Side-chain swaps in a minibinder for a DeoR-type protein

The target is an HTH deoR-type domain-containing protein from Eubacteriales, possibly just one domain of it: MKNAKGFVFKRQQAILKYLKEHKSAQTEDLAKLLNTSNITIRRDFQNLENEGVIKRRYGGAVLIEGALNEDPYFNEEDDERHKIKEAIAKKAAEFIEDGDSIFINSSSTAIKVLEYIKDKRVVVITNNGKVLGMNLSSNIEVILTGGEVYGRKQSMVGDIATQILSKITATKCFLGVSGITANSGISTSVLQETTVNMKMLENCNGPTFILTDSSKIGRHHNFSSGDIDKVNFVITDSNADSSEIQKLKDKGVDILFCK

The starting design is a 92-residue minibinder: SLSYEEVEEIIKEYLRFVEENKNLSSPTLIRILFIIRKLRKGAKNPKIRELFSEVAEALTDDDLKRARRALIELLKERIKDVRRYSRSGESR

Folding the sequences together gives this model.
Amino acid sequence: MKNAKGFVFKRQQAILKYLKEHKSAQTEDLAKLLNTSNITIRRDFQNLENEGVIKRRYGGAVLIEGALNEDPYFNEEDDERHKIKEAIAKKAAEFIEDGDSIFINSSSTAIKVLEYIKDKRVVVITNNGKVLGMNLSSNIEVILTGGEVYGRKQSMVGDIATQILSKITATKCFLGVSGITANSGISTSVLQETTVNMKMLENCNGPTFILTDSSKIGRHHNFSSGDIDKVNFVITDSNADSSEIQKLKDKGVDILFCK
Amino acid sequence: SLSYEEVEEIIKEYLRFVEENKNLSSPTLIRILFIIRKLRKGAKNPKIRELFSEVAEALTDDDLKRARRALIELLKERIKDVRRYSRSGESR
Repeated sequence: MKNAKGFVFKRQQAILKYLKEHKSAQTEDLAKLLNTSNITIRRDFQNLENEGVIKRRYGGAVLIEGALNEDPYFNEEDDERHKIKEAIAKKAAEFIEDGDSIFINSSSTAIKVLEYIKDKRVVVITNNGKVLGMNLSSNIEVILTGGEVYGRKQSMVGDIATQILSKITATKCFLGVSGITANSGISTSVLQETTVNMKMLENCNGPTFILTDSSKIGRHHNFSSGDIDKVNFVITDSNADSSEIQKLKDKGVDILFCK
Repeated sequence: SLSYEEVEEIIKEYLRFVEENKNLSSPTLIRILFIIRKLRKGAKNPKIRELFSEVAEALTDDDLKRARRALIELLKERIKDVRRYSRSGESR
């Protein structure tokens, strides 16, 4: 096998494509479809269950409701969502200066910031593996946290990632989230990302920015990943619920609207 | 912790900066807002906390006229606080 990780990734994507279409699958059916062994499919099911994407059932698996909703391989963004993410990232880039070191998490919105700082000398510390496919200017130095690569977001997580983050401080922090509320802080739909997000907030010596579209404001997801008192700024679009915005302001969060 | 005189000087510095500039650079804006957040957290007077919040909101709205007015009111309220502490025999 020239690329064992490439075969595992492609096979697991095929499993998830099947589950998105059929909701459930039997091990034998996928083994036949994908021309592989039952043992291999069971191992894939265990890995996907550990990522929180499926639940194993007797003889098979079922897709967890909503697990693929923000996955770029299974959902195309409409033009409006894409434009909102670009506007948020462009606004965030305005606050980055030459000589900054910045944390960027595995959010698709947060990583877009790098497209708008090409003229700035910046050190970027990220757990987002998709950075390797980006065409970045030579002014940007990238430090990958390392760790276990989980999910189709290519998120680096686990003890290695958090241990490296414990040894690094940044001057600014830019996190995307699955939800933010005044009472519960920031949250994610991916358990493995919680500790990384917490460490990035803890080890930032300057402003912390949450980059999110307005639909995530007032939402709480399954896995809390940071207290609201660690959040200084939220960058969002103007469609946010004014009541939820006011609750954040009452907690001392400053809201920055993109255009 | 900052003394009353130190906080007052910061407010005066920001008022002068707002009066002299038609636009704030984005990095300067963030620096000001970050310091305002710290000053707001340290303020015990609820009116002063509210005025710091008004300054922050005005700056994020790019409304320098409103920011100027809130900074002036903030200075006035600080003077009242100094007078209250001076009657207790502790003034800084």

The site includes a nonpolar patch formed by the target's Phe95, Pro207, Phe209 and Phe233, with acidic Glu94, Glu97 and Asp254 nearby. The starting binder lays helix 2 across this patch, while helix 3 reaches the target's Lys249 and Leu256. All structures and binding effects here are model predictions, and none is an experimental finding.

1. Q: The binder's Pro27 rests against the target's Glu97, and its Glu57 forms a salt bridge with the target's Lys249. Does swapping Pro27 to Lys and Glu57 to Ser improve recognition?

A: No, predicted recognition is far worse than for the starting design. Lys27 touches Glu97 without forming a salt bridge, and Ser57 only grazes Lys249. Losing the rigid proline or the charge pair could be responsible, so both original residues stay.

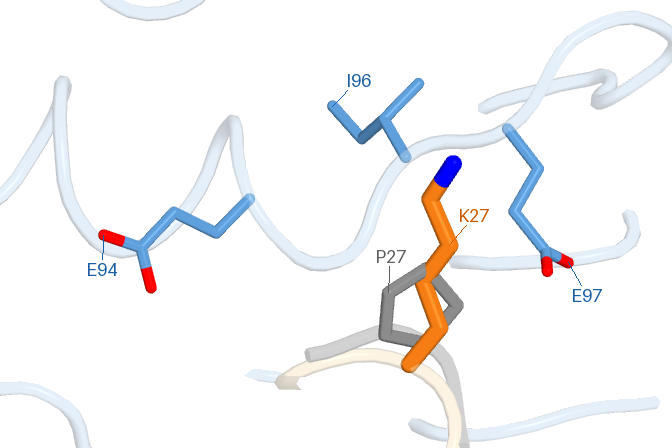
Pro27 to Lys near the target's Glu94, Ile96 and Glu97, with the old side chain gray, the new one orange and target residues blue. The close-ups each come from a single predicted structure, whose polar contacts are dashed; the text counts only contacts that most of the models share.

2. Q: The binder's Ser26 hydrogen-bonds to the target's Glu94 and touches Phe95, while its Leu33 meets the target's Phe233. I'm worried that Ser26 to Pro and Leu33 to Ile might wreck binding. Should I be?

A: No, they are predicted to enhance it, and both carry forward into the running best. Pro26 keeps the packing without the hydrogen bond, and Ile33 still meets Phe233. The binder's Pro27 now reaches Phe95, and its Arg37 trades backbone hydrogen bonds to the target's Asp229 and Val231 for a salt bridge with Asp254. The helix may sit more snugly, though neither swap can claim the credit alone.

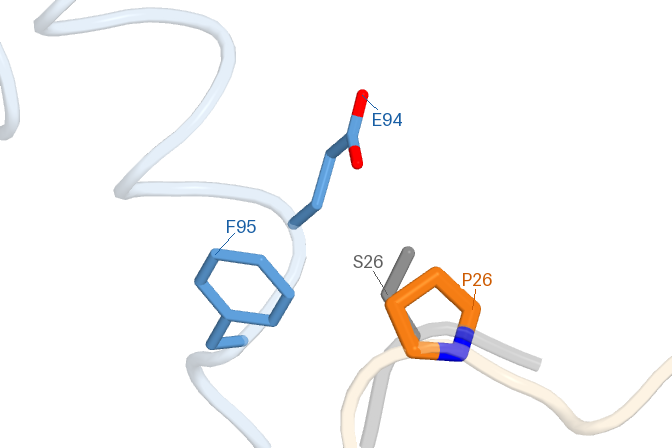
Ser26 to Pro beside the target's Glu94 and Phe95.

3. Q: The binder's Phe34 lies on the target's Gly206, Pro207 and Asn232, and its Glu57 now only brushes the target's Lys249 and Asp254. Does the variant with Phe34 to Ala and Glu57 to Lys bind more tightly than the running best?

A: No; predicted binding is much weaker. Ala34 makes no lasting contact, and Lys57 hardly reaches the target's Gln246 and Lys249. Removing the ring probably uncovers the loop surface, though placing like charges together may also hurt.

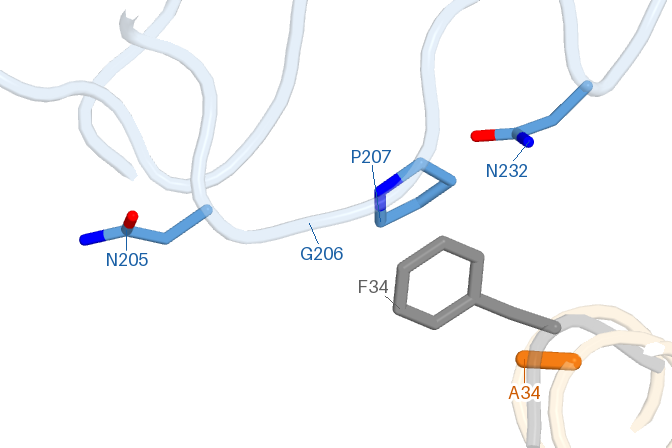
Phe34 to Ala by the target's Asn205, Gly206, Pro207 and Asn232.

4. Q: The binder's Ile30 nestles among the target's Phe95, Pro207, Phe209 and Phe233, and its Arg31 pairs with the target's Glu97. Do Ile30 to Pro and Arg31 to Tyr improve recognition?

A: No, modelled recognition worsens sharply. Pro30 keeps the same neighbors, Tyr31 gives up the salt bridge, and the binder's Pro26 slips off Glu94. Proline lacks a backbone amide hydrogen and may distort helix 2, but either swap could contribute.

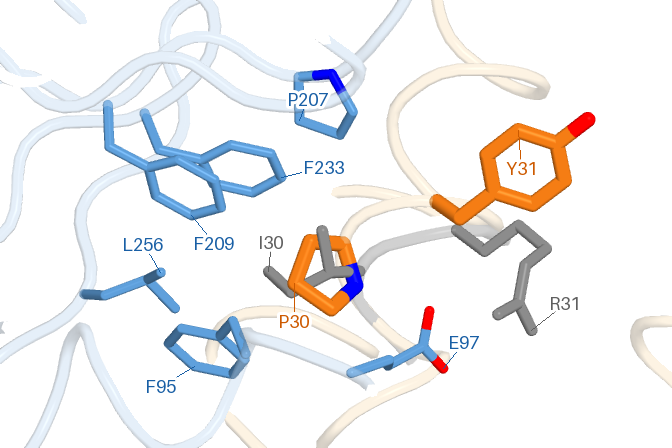
Ile30 to Pro and Arg31 to Tyr, with the target's Phe95, Glu97, Pro207, Phe209 and Phe233.

5. Q: The binder's Phe34 covers the target's Gly206, Pro207 and Asn232. Should I worry about swapping Phe34 to Leu?

A: Yes, binding is predicted to worsen. Leu34 gains the target's Phe233 but leaves Gly206, and the binder's Arg37 exchanges its Asp254 salt bridge for backbone hydrogen bonds. A flat ring seems to cover this glycine-proline stretch better than a branched chain.

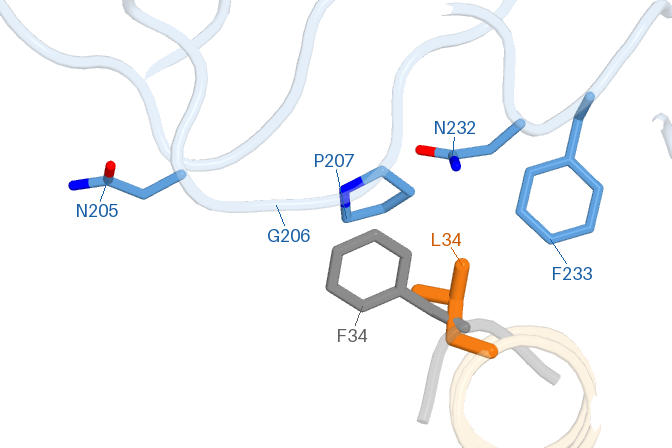
Phe34 to Leu near the target's Gly206, Pro207, Asn232 and Phe233.

6. Q: The binder's Asp61, on helix 3, just grazes the target's Lys249. Does the Asp61 to Val variant bind more tightly than the running best?

A: Yes, it is predicted to bind more tightly and becomes the running best. Val61 has no stable contact with the target, and the binder's Thr60 loosens against Leu256, so the contacts do not explain the gain. Removing a negative charge near the target's acidic residues is one possibility.

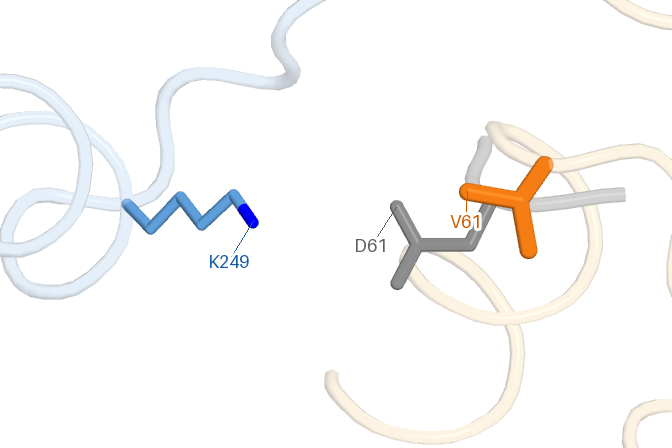
Asp61 to Val near the target's Lys249.

7. Q: The binder's Ile30 fills the nonpolar patch, and its Thr60 lightly touches the target's Asp254, Ile255 and Leu256. Do Ile30 to Phe and Thr60 to Asn improve recognition?

A: No, predicted recognition is far worse, and the binder cannot be placed reliably. A phenyl ring may be too large for the space that isoleucine fills, although Asn60 could share the blame.

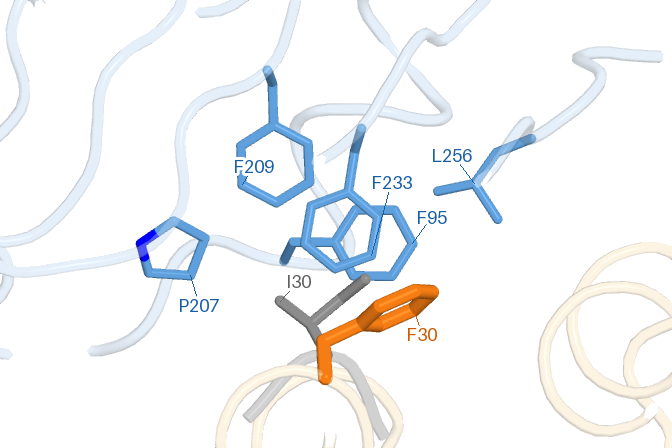
Ile30 to Phe among the target's Phe95, Pro207, Phe209, Phe233 and Leu256.

8. Q: The binder's Pro26 sits against the target's Glu94 and Phe95, and its Ala56 scarcely reaches the target's Asp254. Should I fear Pro26 to Met together with Ala56 to Arg?

A: Yes, binding is predicted to worsen greatly. No trustworthy arrangement of the complex emerges, so the new contacts are unknown. Both swaps put long, flexible chains in place of compact ones, which might crowd the interface.

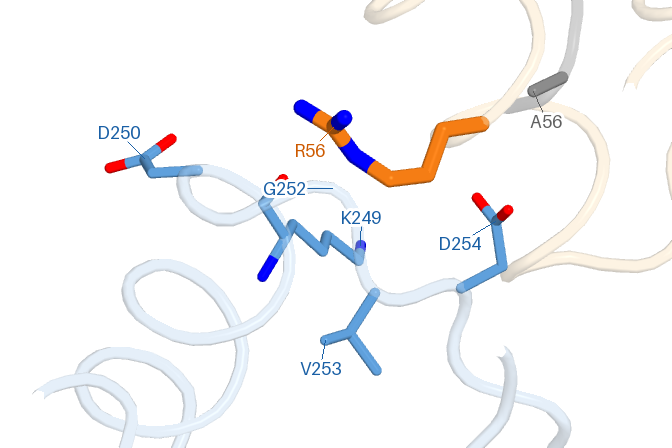
Ala56 to Arg, with the variant laid onto the earlier design's pose, near the target's Lys249, Gly252 and Asp254.

9. Q: The binder's Ile33 leans on the target's Phe233, and its Thr60 skims the strand around the target's Ile255. Does the variant with Ile33 to Tyr and Thr60 to Leu bind more tightly than the running best?

A: No; computed binding is much weaker, and the binder's position is again uncertain. Both replacements are larger, so crowding is plausible, but their effects cannot be separated.

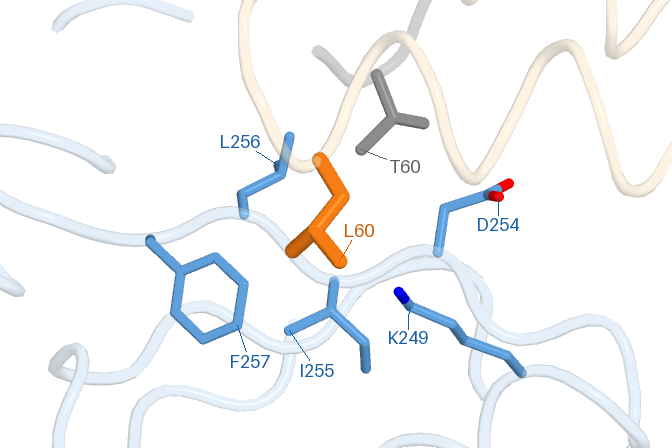
Thr60 to Leu, with the variant laid onto the earlier design's pose, by the target's Asp254, Ile255 and Leu256.

10. Q: The binder's Arg31 forms a salt bridge with the target's Glu97, while its Arg87, on helix 4, makes no steady contact. Do Arg31 to Tyr and Arg87 to Pro improve recognition?

A: No; predicted recognition is about the same, and neither is kept. Neither new residue holds on to the target. The salt bridge thus looks dispensable, which points to Pro30 as the likelier cause of the drop in variant 4.

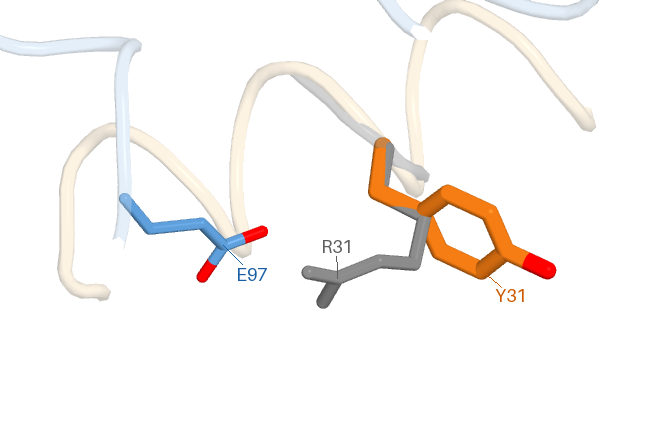
Arg31 to Tyr beside the target's Glu97.

11. Q: The binder's Arg31 pairs with the target's Glu97, and its Ala56 just brushes the target's Asp254. Might Arg31 to Glu and Ala56 to Ile wreck binding?

A: They are predicted to weaken it. Glu31 finds no partner and Ile56 presses on Asp254, while the binder's Pro27 leaves Phe95 and its Ile30 leaves Pro207. Since losing the salt bridge was tolerated before, repulsion from Glu97 or extra bulk at position 56 may be shifting the binder.

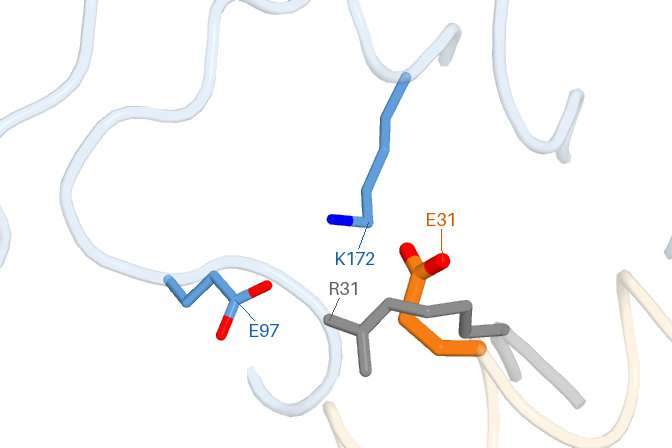
Arg31 to Glu near the target's Glu97 and Lys172.

12. Q: The binder's Tyr14, on helix 1, has no steady target contact, and its Thr60 grazes the target's Asp254, Ile255 and Leu256. Does the variant with Tyr14 to Phe and Thr60 to Val bind more tightly than the running best?

A: Yes, modelled binding is tighter, and both swaps join the running best. Val60 settles against Asp254, while Phe14 stays out of contact. Each swap removes a hydroxyl with little change of shape, so the gain could come from closer packing at the interface, a firmer binder core, or both.

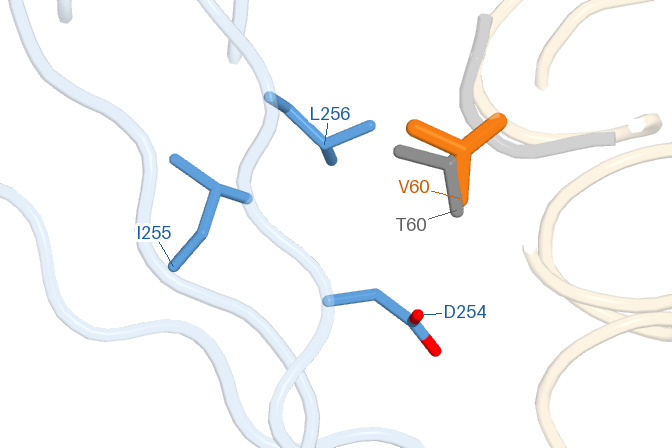
Thr60 to Val by the target's Asp254, Ile255 and Leu256.

13. Q: The binder's Val7, on helix 1, makes no lasting contact with the target. Does Val7 to Ala improve recognition?

A: No, predicted recognition worsens. Ala7 is also out of contact, so the interface offers no explanation. The smaller side chain may loosen the binder's own packing.

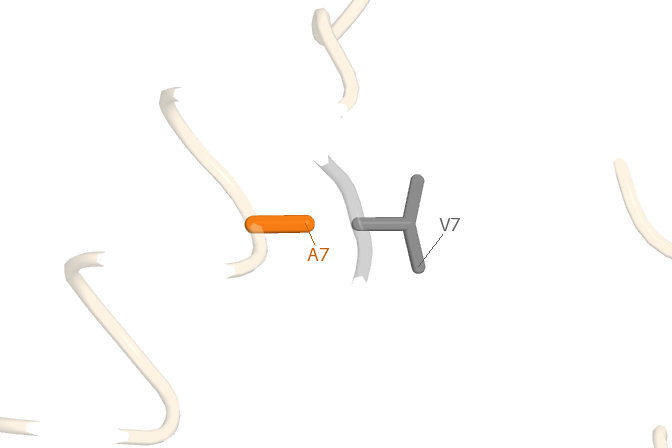
Val7 to Ala, with the old binder laid onto the new pose and no target residue close enough to draw.

14. Q: The binder's Phe34 rests on the target's Gly206, Pro207 and Asn232, while its Ala67, on helix 4, has no steady contact. I'm worried about Phe34 to Trp and Ala67 to Ile. Should I be?

A: Yes, binding is expected to worsen, even though Trp34 adds a contact with the target's Asn205 and a hydrogen bond to Asn232. Ile67 remains off the interface. The larger ring may fit awkwardly, or isoleucine may strain the binder's fold.

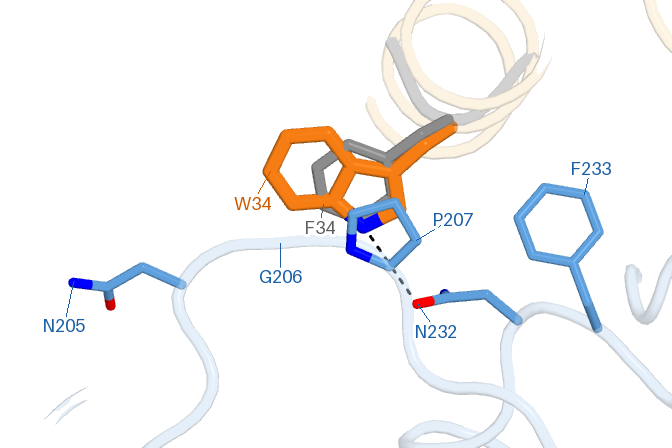
Phe34 to Trp near the target's Asn205, Gly206, Pro207 and Asn232.

15. Q: The binder's Phe17, on helix 1, has no stable target contact, and its Pro26 meets the target's Glu94 and Phe95. Does the variant with Phe17 to Tyr and Pro26 to Ser bind more tightly than the running best?

A: No, predicted binding is essentially unchanged, and neither is kept. Tyr17 stays out of contact, and Ser26 restores the hydrogen bond to Glu94. Either small residue seems to suit position 26, hinting that Ile33 mattered more in variant 2.

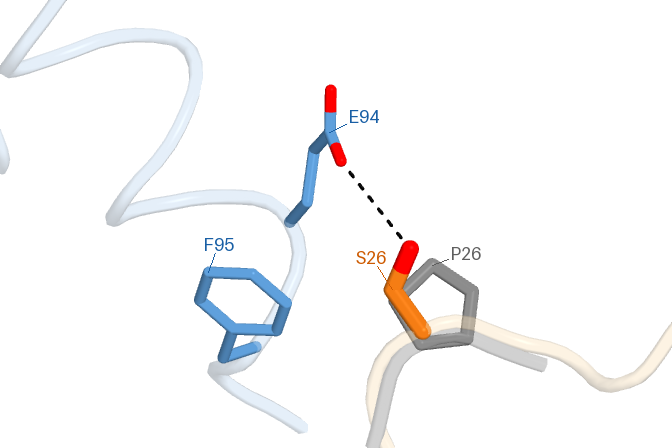
Pro26 to Ser beside the target's Glu94 and Phe95.

The best design overall is variant 12, which carries Tyr14 to Phe, Ser26 to Pro, Leu33 to Ile, Thr60 to Val and Asp61 to Val. Its interface is modelled with confidence, and it is predicted to bind far better than the start: SLSYEEVEEIIKEFLRFVEENKNLSPPTLIRIIFIIRKLRKGAKNPKIRELFSEVAEALVVDDLKRARRALIELLKERIKDVRRYSRSGESR

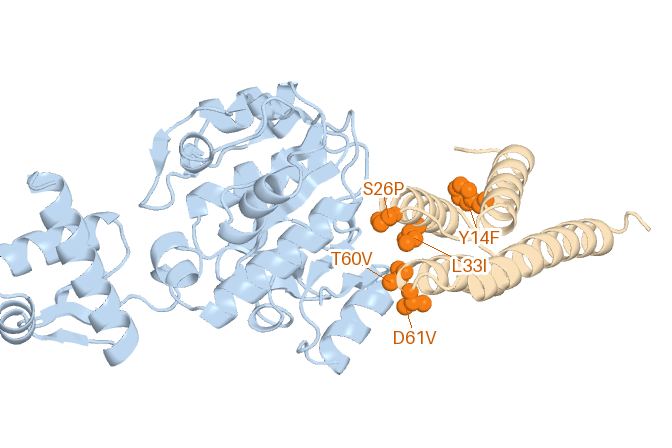
The whole final complex, with the target pale blue, the binder pale orange and the side chains that differ from the start as orange spheres.

For this target, the predictions favor a binder whose helix 2 fits the nonpolar patch closely. That means isoleucine at position 30 amid the target's Phe95, Pro207, Phe209 and Phe233, isoleucine at 33 against Phe233, and phenylalanine at 34 over Gly206 and Pro207. Proline or serine suits 26 beside Glu94, and proline suits 27. The binder's Arg37 pairs with the target's Asp254, whereas its Arg31 appears replaceable, though perhaps not by an acid. On helix 3, the favored design has valine at 60 and 61.

The predictions argue against leucine at 34 and against trimming the binder's Val7. Evidence from paired swaps, which is less certain, also warns against proline or phenylalanine at 30, alanine or tryptophan at 34, lysine at 27, and bulkier side chains at 26, 33, 56 and 60.